# Tuning a nanobody against ribosomal protein uL29

The starting design is a nanobody that sits against a helical face of bacterial uL29, a protein of the large ribosomal subunit. All structures and binding outcomes here are computed, not measured in any assay.

Target sequence: MRRWPVKANELRNQDVEQLRKQIDDYYQELFNLRFQKVTGKLTNTARPRIVRGEIARIKTILRERELDETVG

Starting design: EVQLLESGGGEVQPGGSLRLSCAASGFTFSTYTMSWYRQAPGKQREWVSTINSRGFIFYAESVKGRFTISRDNAKNTLYLQMSSLRAEDTAVYYCAKWTDDDDATDVNEAVDYWGQGTLVTVKP

Predicted structure:
């Protein structure tokens, strides 16, 4: 197993922070879309499924990064 | 079994303040969207405010700037801080747990469980 240099660990941490920000933004969008649906204002009925798919992809990447950090 | 128990209702003068509480049990409170609704005598139940598990909040237009919803996940408690109260705010206020299903197309259909309600009376 290769040891990462200090700079590679810093880049991995930045990527994780960016992914966490992106997933929070998607969760906010998903809640907004749910609210639009229950109030009868949702026009893009495909968007919730797309957003759920993106959240799932980000969760997988974050889990993979977590395992890399702990197995090292 | 899911239980939602509201408290903090009472009689208040116009311009006054009240804080409502909803003690929740029987489910993992921190993971669910929670809401307040109200029903004035002879009227349909109306949505007031919603807070989800991540802290995102919506308010009905009629209460924006006057009401603040919050939650304390450690105490399994939902709150509604009401200020600048008006006669039209007189109602029974209900705590509500939303389902985690997003199939609902009506704000009342989103509700999984209702509390018993607490009466708020704003004097004329």
């Amino acid at each position: 197993m290769r040891r990462w240099p200090v700079k590679a660990n810093e880049l991995r941490n930045q990527d994780v922070e960016q992914l966490r920000k992106q997933i929070d933004d998607y969760y906010q969008e998903l809640f907004n879309l749910r609210f639009q649906k229950v109030t009868g204002k949702l026009t893009n009925t495909a968007r919730p499924r797309i957003v759920r798919g993106e959240i799932a992809r980000i969760k997988t990447i974050l889990r993979e990064r977590e395992l890399d950090e702990t197995v090292g | 079994e899911v239980q939602l128990l509201e408290s903090g209702g009472g009689e208040v003068q116009p311009g006054g303040s009240l804080r409502l509480s909803c003690a929740a049990s029987g489910f993992t409170f921190s993971t669910y969207t929670m809401s307040w609704y109200r029903q004035a005598p002879g009227k349909q139940r109306e949505w007031v405010s919603t807070i989800n598990s991540r802290g995102f909040i919506f308010y009905a237009e009629s209460v924006k700037g006057r009401f603040t919803i919050s939650r304390d996940n450690a105490k399994n408690t939902l709150y509604l801080q009401m200020s600048s109260l008006r006669a039209e705010d007189t109602a029974v206020y209900y705590c509500a747990k939303w389902t985690d299903d997003d199939d609902a197309t009506d704000v009342n259909e989103a509700v999984d469980y209702w509390g018993q309600g607490t009466l708020v009376t704003v004097k004329p």

Numbering runs sequentially along each chain and follows no antibody scheme. In the binder's CDR2, Thr50, Asn52, Phe56 and Phe58 gather around target Phe31, while Arg54 forms a salt bridge with target Asp24. Framework Trp47 rests on target Phe35. CDR3 lies along target Arg34, Lys37 and Val38, and its Asp102 pairs with target Arg52.

## I57T

The mutation I57T is predicted to be unfavorable for binding. Ile57 in CDR2 only grazes target Phe31, and the threonine mutant cannot be placed reliably on the target. So faint a contact does not explain the loss.

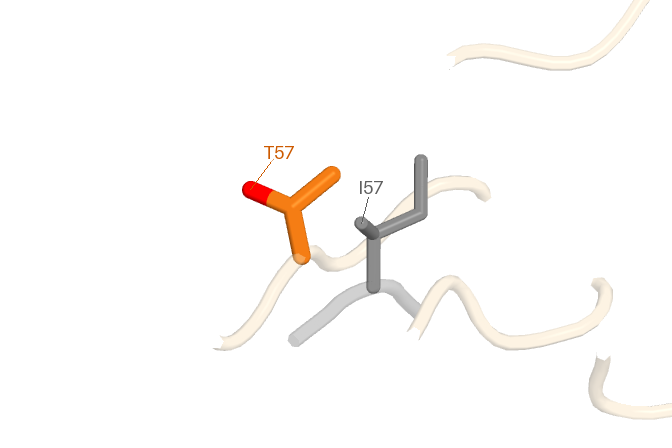
I57T, with the old side chain gray and the new one orange; target residues, blue in close-ups, are too distant to appear here. Each close-up shows one of several predicted models, with close polar atoms joined by dashes; the text follows the consensus of the predictions, so the two can differ.

## D106P

Under D106P, predicted affinity goes down sharply. Asp106 in CDR3 makes only glancing contact with target Val38, yet the mutant has no dependable pose. Proline restricts the backbone and removes its amide hydrogen, which may distort the loop.

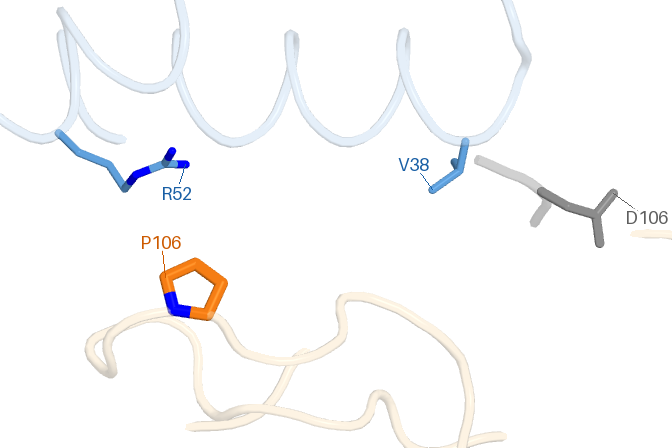
D106P laid onto the earlier design's pose, beside target Val38 and Arg52.

## R54Y

With R54Y, the binder's computed affinity falls. Its Arg54 pairs with target Asp24 and lies against target Tyr27, whereas the mutant's placement is uncertain. An aromatic ring is probably a poor substitute for a long, flexible side chain with a charged tip.

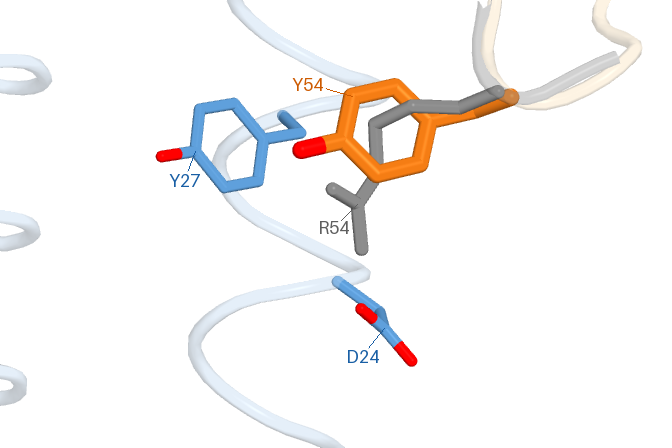
R54Y beside target Asp24 and Tyr27.

## N52D

The N52D mutant brings a predicted gain in affinity and becomes the running best. Asparagine and aspartate at this CDR2 position both rest against target Phe31, so the contacts do not explain the gain. The mutation keeps the shape while adding a negative charge, which might suit the loop or this basic target.

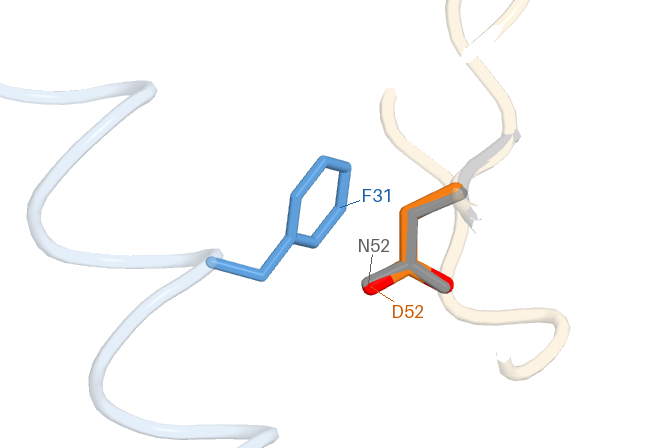
N52D beside target Phe31.

## R54F

R54F, made with Asp52 in place, is predicted to be unfavorable. In the running best, binder Arg54 still lies against target Tyr27, although its salt bridge is no longer seen. The phenylalanine mutant finds no reliable pose, suggesting that a ring offered to that tyrosine is not enough.

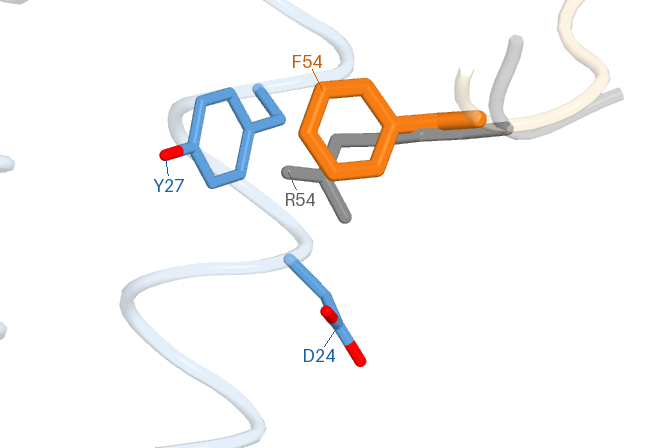
R54F near target Asp24 and Tyr27.

## D102S

Under D102S, modelled affinity goes down. Asp102 in CDR3 presses against target Arg34, forms a salt bridge with target Arg52 and makes a backbone hydrogen bond to target Lys37. Serine keeps only the backbone bond, so it probably suffers by giving up side-chain contacts and supplying nothing in their place.

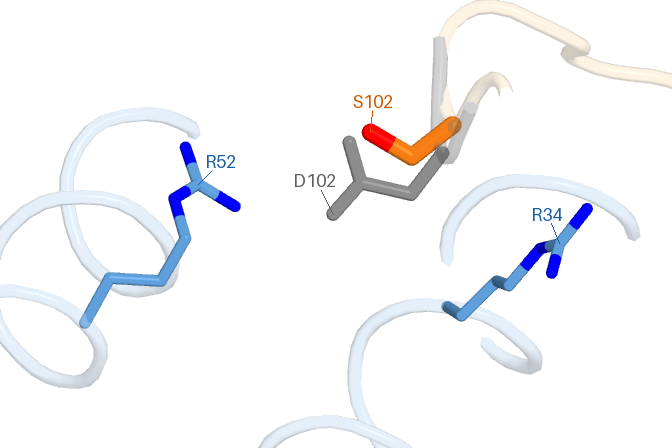
D102S with target Arg34 and Arg52.

## D52L

With D52L, predicted affinity falls steeply. Binder Asp52 touches target Phe31, and leucine might seem a natural partner for that ring, but the mutant cannot be positioned with confidence. The site appears to prefer a compact polar side chain.

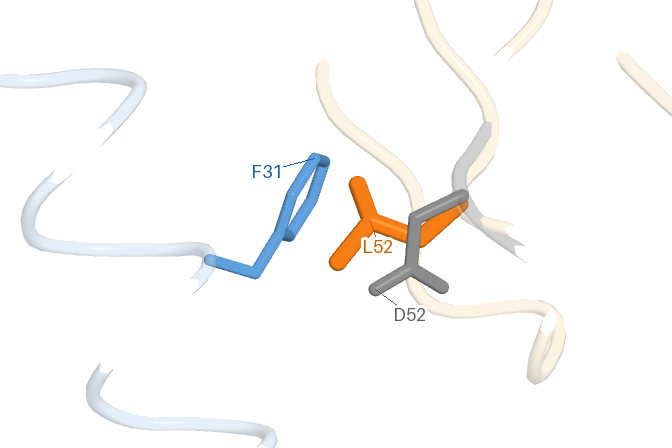
D52L laid onto the earlier design's pose, beside target Phe31.

## F56L

The F56L mutant shows a predicted loss of affinity. Phe56 in CDR2 lies across target Gln28 and Phe31, and with leucine the binding arrangement becomes uncertain. A broad, flat ring probably covers this patch better than a smaller branched side chain.

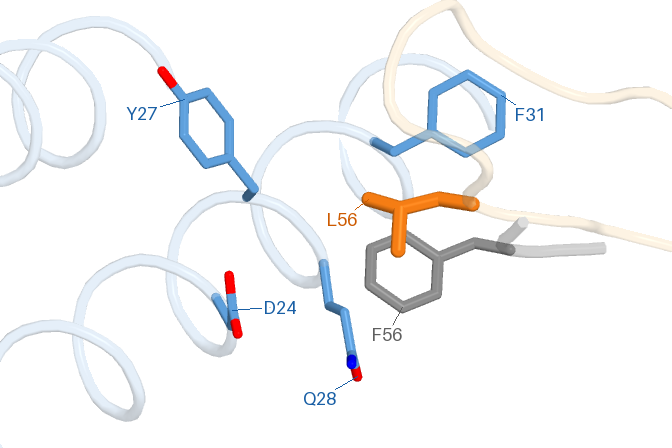
F56L among target Asp24, Tyr27, Gln28 and Phe31.

## R54M

R54M is computed to be unfavorable for binding. Methionine preserves arginine's contact with target Tyr27, and binder Asp106 even gains a backbone-to-backbone hydrogen bond with target Val38. Since the packing survives, the likely deficit is arginine's charged, hydrogen-bonding tip.

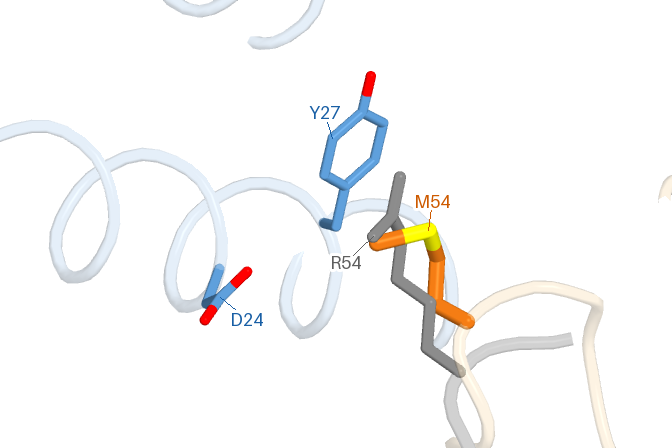
R54M alongside target Asp24 and Tyr27.

## T99D

Under T99D, expected affinity goes down. Both residues at this CDR3 position make a backbone hydrogen bond to target Arg34, but in the mutant, binder Thr105 loses contact with target Lys37. Aspartate gains no salt bridge to the arginine and may instead shift the loop.

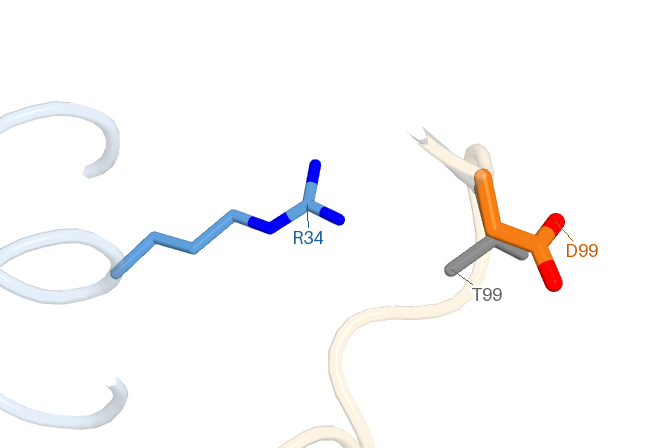
T99D beside target Arg34.

## D106W

With D106W, the binder's predicted affinity falls a long way. Its Asp106 only brushes target Val38, and the tryptophan mutant has no trustworthy pose. The large ring may crowd the interface or, as suspected for proline, disturb the shape of CDR3.

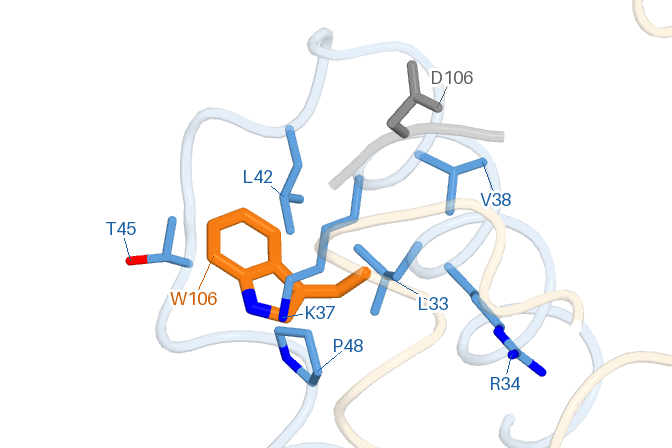
D106W laid onto the earlier design's pose, among target residues including Leu33, Arg34, Lys37 and Val38.

## R54G

The R54G mutant gives a predicted loss of affinity. Glycine removes the side chain that lay against target Tyr27 and leaves the pose in doubt. Tyrosine, phenylalanine, methionine and glycine all trail arginine, which suggests that its reach and charged tip matter together.

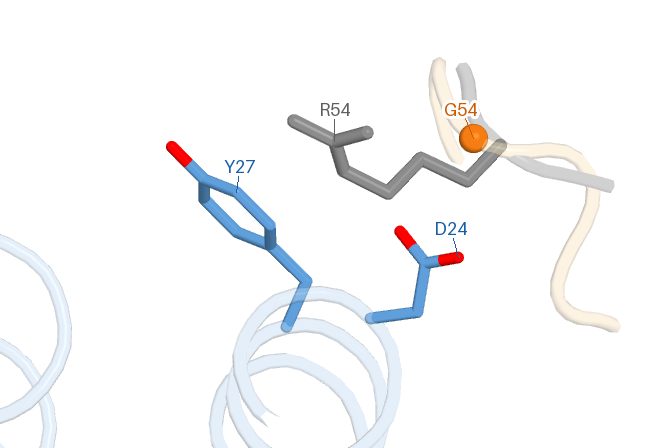
R54G near target Asp24 and Tyr27.

## D101G

D101G is predicted to be unfavorable. This CDR3 position keeps its backbone hydrogen bond to target Arg34. Binder Thr99 gains a hydrogen bond to the same arginine, while binder Asp102 stops pressing against it. That lost packing, the missing charge or glycine's flexibility could each be responsible.

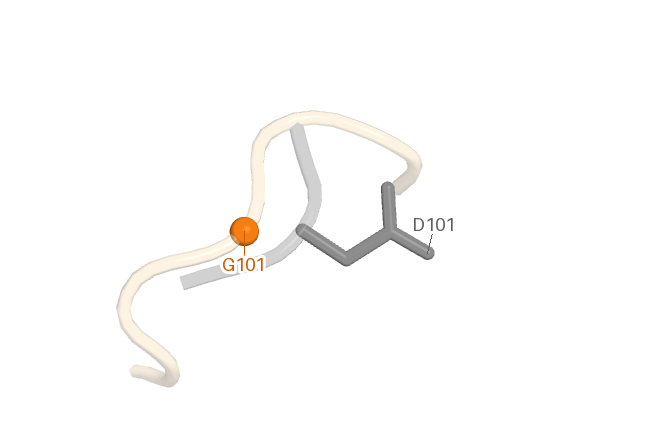
D101G, with no target residue near enough to be drawn.

## D102W

Under D102W, predicted affinity goes up, and the running best now carries N52D and D102W. Tryptophan gives up the salt bridge with target Arg52 but retains the contact with target Arg34 and the backbone hydrogen bond to target Lys37. It also spreads against target Leu30, Leu33, Pro48 and Arg52, while binder Asp106 gains a backbone-to-backbone hydrogen bond with target Val38.

Serine and tryptophan both remove the charge, with opposite results. The likely difference is that the indole ring covers a largely nonpolar patch, more than repaying the lost salt bridge.

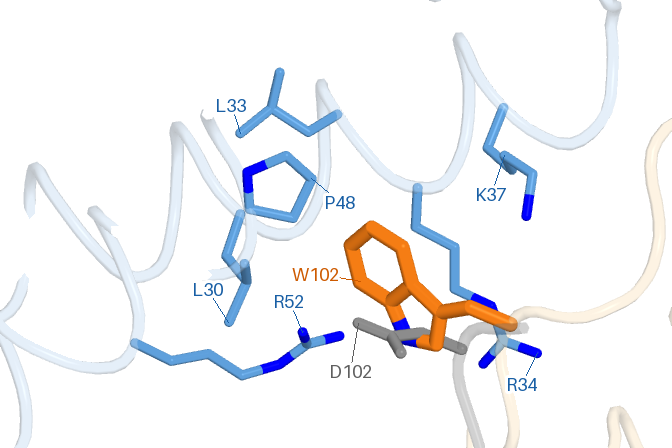
D102W among target Leu30, Leu33, Arg34, Lys37, Pro48 and Arg52.

## T99I

With T99I, computed affinity falls sharply. Binder Thr99 makes a backbone hydrogen bond to target Arg34, and the mutant cannot be placed reliably. Isoleucine keeps threonine's branching and aspartate was polar, yet neither serves, so the loop may need a small side chain with a hydroxyl.

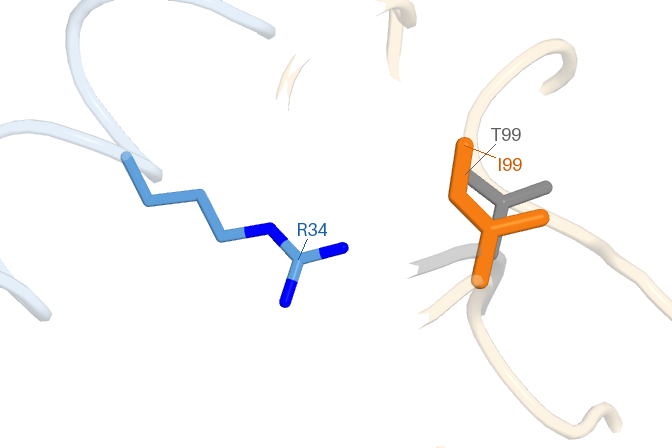
T99I beside target Arg34.

## F58T

The F58T mutant yields a predicted gain in affinity, and the mutation joins N52D and D102W in the running best. Phe58 in CDR2 contacts target Phe31, Asn32 and Phe35, while threonine keeps the aromatic partners and leaves the asparagine. The contacts alone do not explain the improvement, though a smaller residue may fit more easily beside the rings.

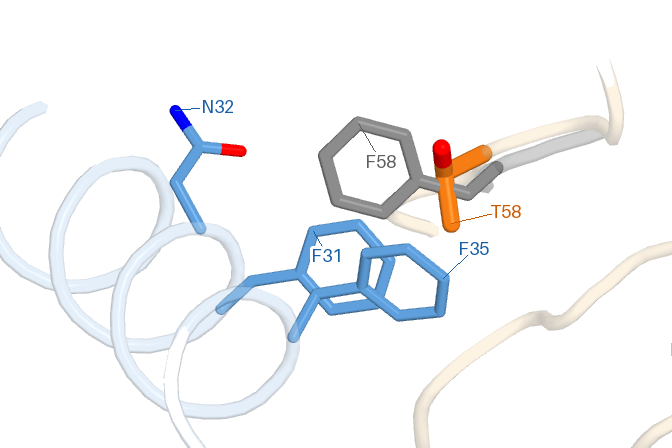
F58T with target Phe31, Asn32 and Phe35.

## D106S

D106S is predicted to be unfavorable for binding. Binder Asp106 shares a backbone hydrogen bond with target Val38, which serine merely skims. Elsewhere, binder Ala110 meets that valine, but binder Thr58 loses target Phe35. Together with the proline and tryptophan results, this suggests that aspartate helps set the loop's shape.

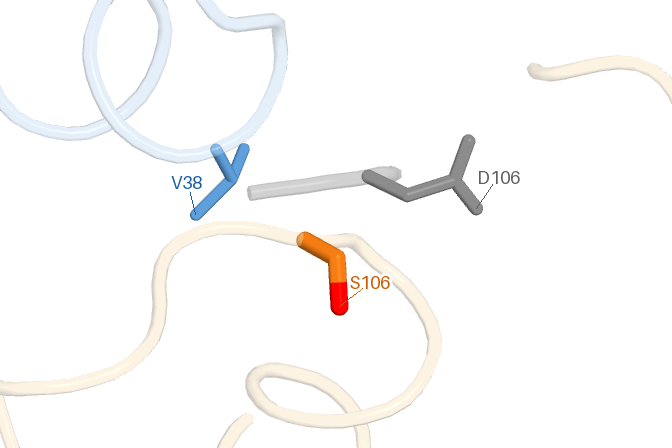
D106S beside target Val38.

## V107Y

Under V107Y, modelled affinity goes down. Val107 in CDR3 rests on target Val38, and their backbones share a hydrogen bond. Tyrosine touches target Phe35, Val38 and Thr39 but loses that bond, perhaps because its bulk holds the backbones apart.

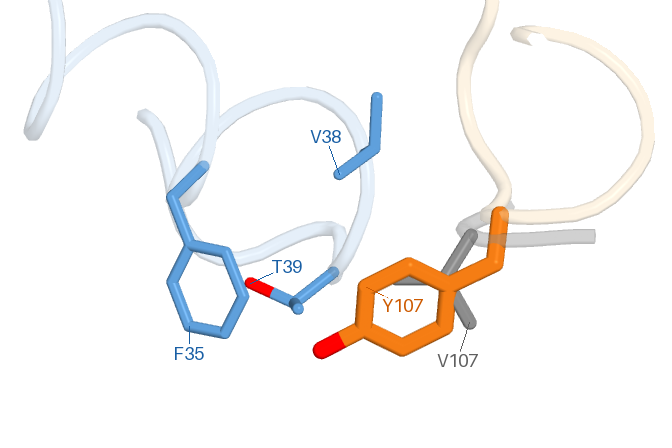
V107Y with target Phe35, Val38 and Thr39.

## N52D, D102W and F58T together

The best design overall carries N52D, D102W and F58T. It is predicted to bind far better than the starting design, although its modelled interface is only moderately certain.

Final design: EVQLLESGGGEVQPGGSLRLSCAASGFTFSTYTMSWYRQAPGKQREWVSTIDSRGFITYAESVKGRFTISRDNAKNTLYLQMSSLRAEDTAVYYCAKWTDDWDATDVNEAVDYWGQGTLVTVKP

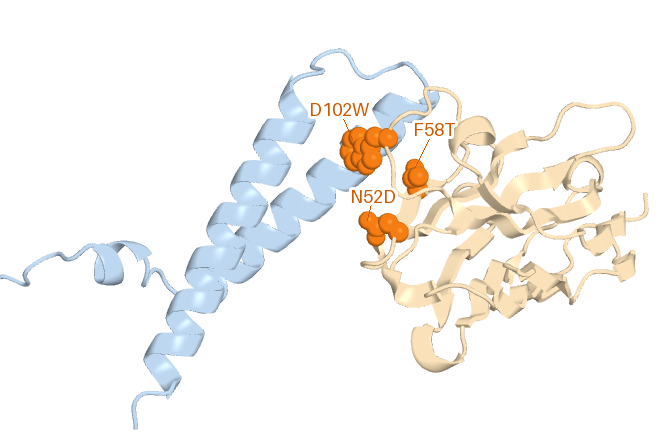
The final complex, with the target pale blue, the binder pale orange and the side chains changed by N52D, F58T and D102W as orange spheres.

## What uL29 asks of a binder

The predictions favor a binder that covers target Tyr27, Phe31 and Phe35 with a mixture of side chains: aromatic Trp47 and Phe56, and compact, polar Asp52 and Thr58. They also favor arginine at binder position 54, which in the final model lies against target Tyr27 and hydrogen-bonds to it, despite the nearby positive charge of target Lys59.

In CDR3, they favor a large aromatic residue at position 102, against target Leu30, Leu33, Arg34 and Pro48. Binder Trp98 adds packing on target Arg34, Phe35 and Val38. The loop also relies on backbone hydrogen bonds, from its Thr99 and Asp101 to target Arg34 and from its Asp106 and Val107 to target Val38, and these modest side chains are best kept.

The predictions disfavor leucine at binder positions 52 and 56, threonine at 57 and serine at 102. They also warn against added bulk, proline or glycine where the CDR3 backbone meets the target.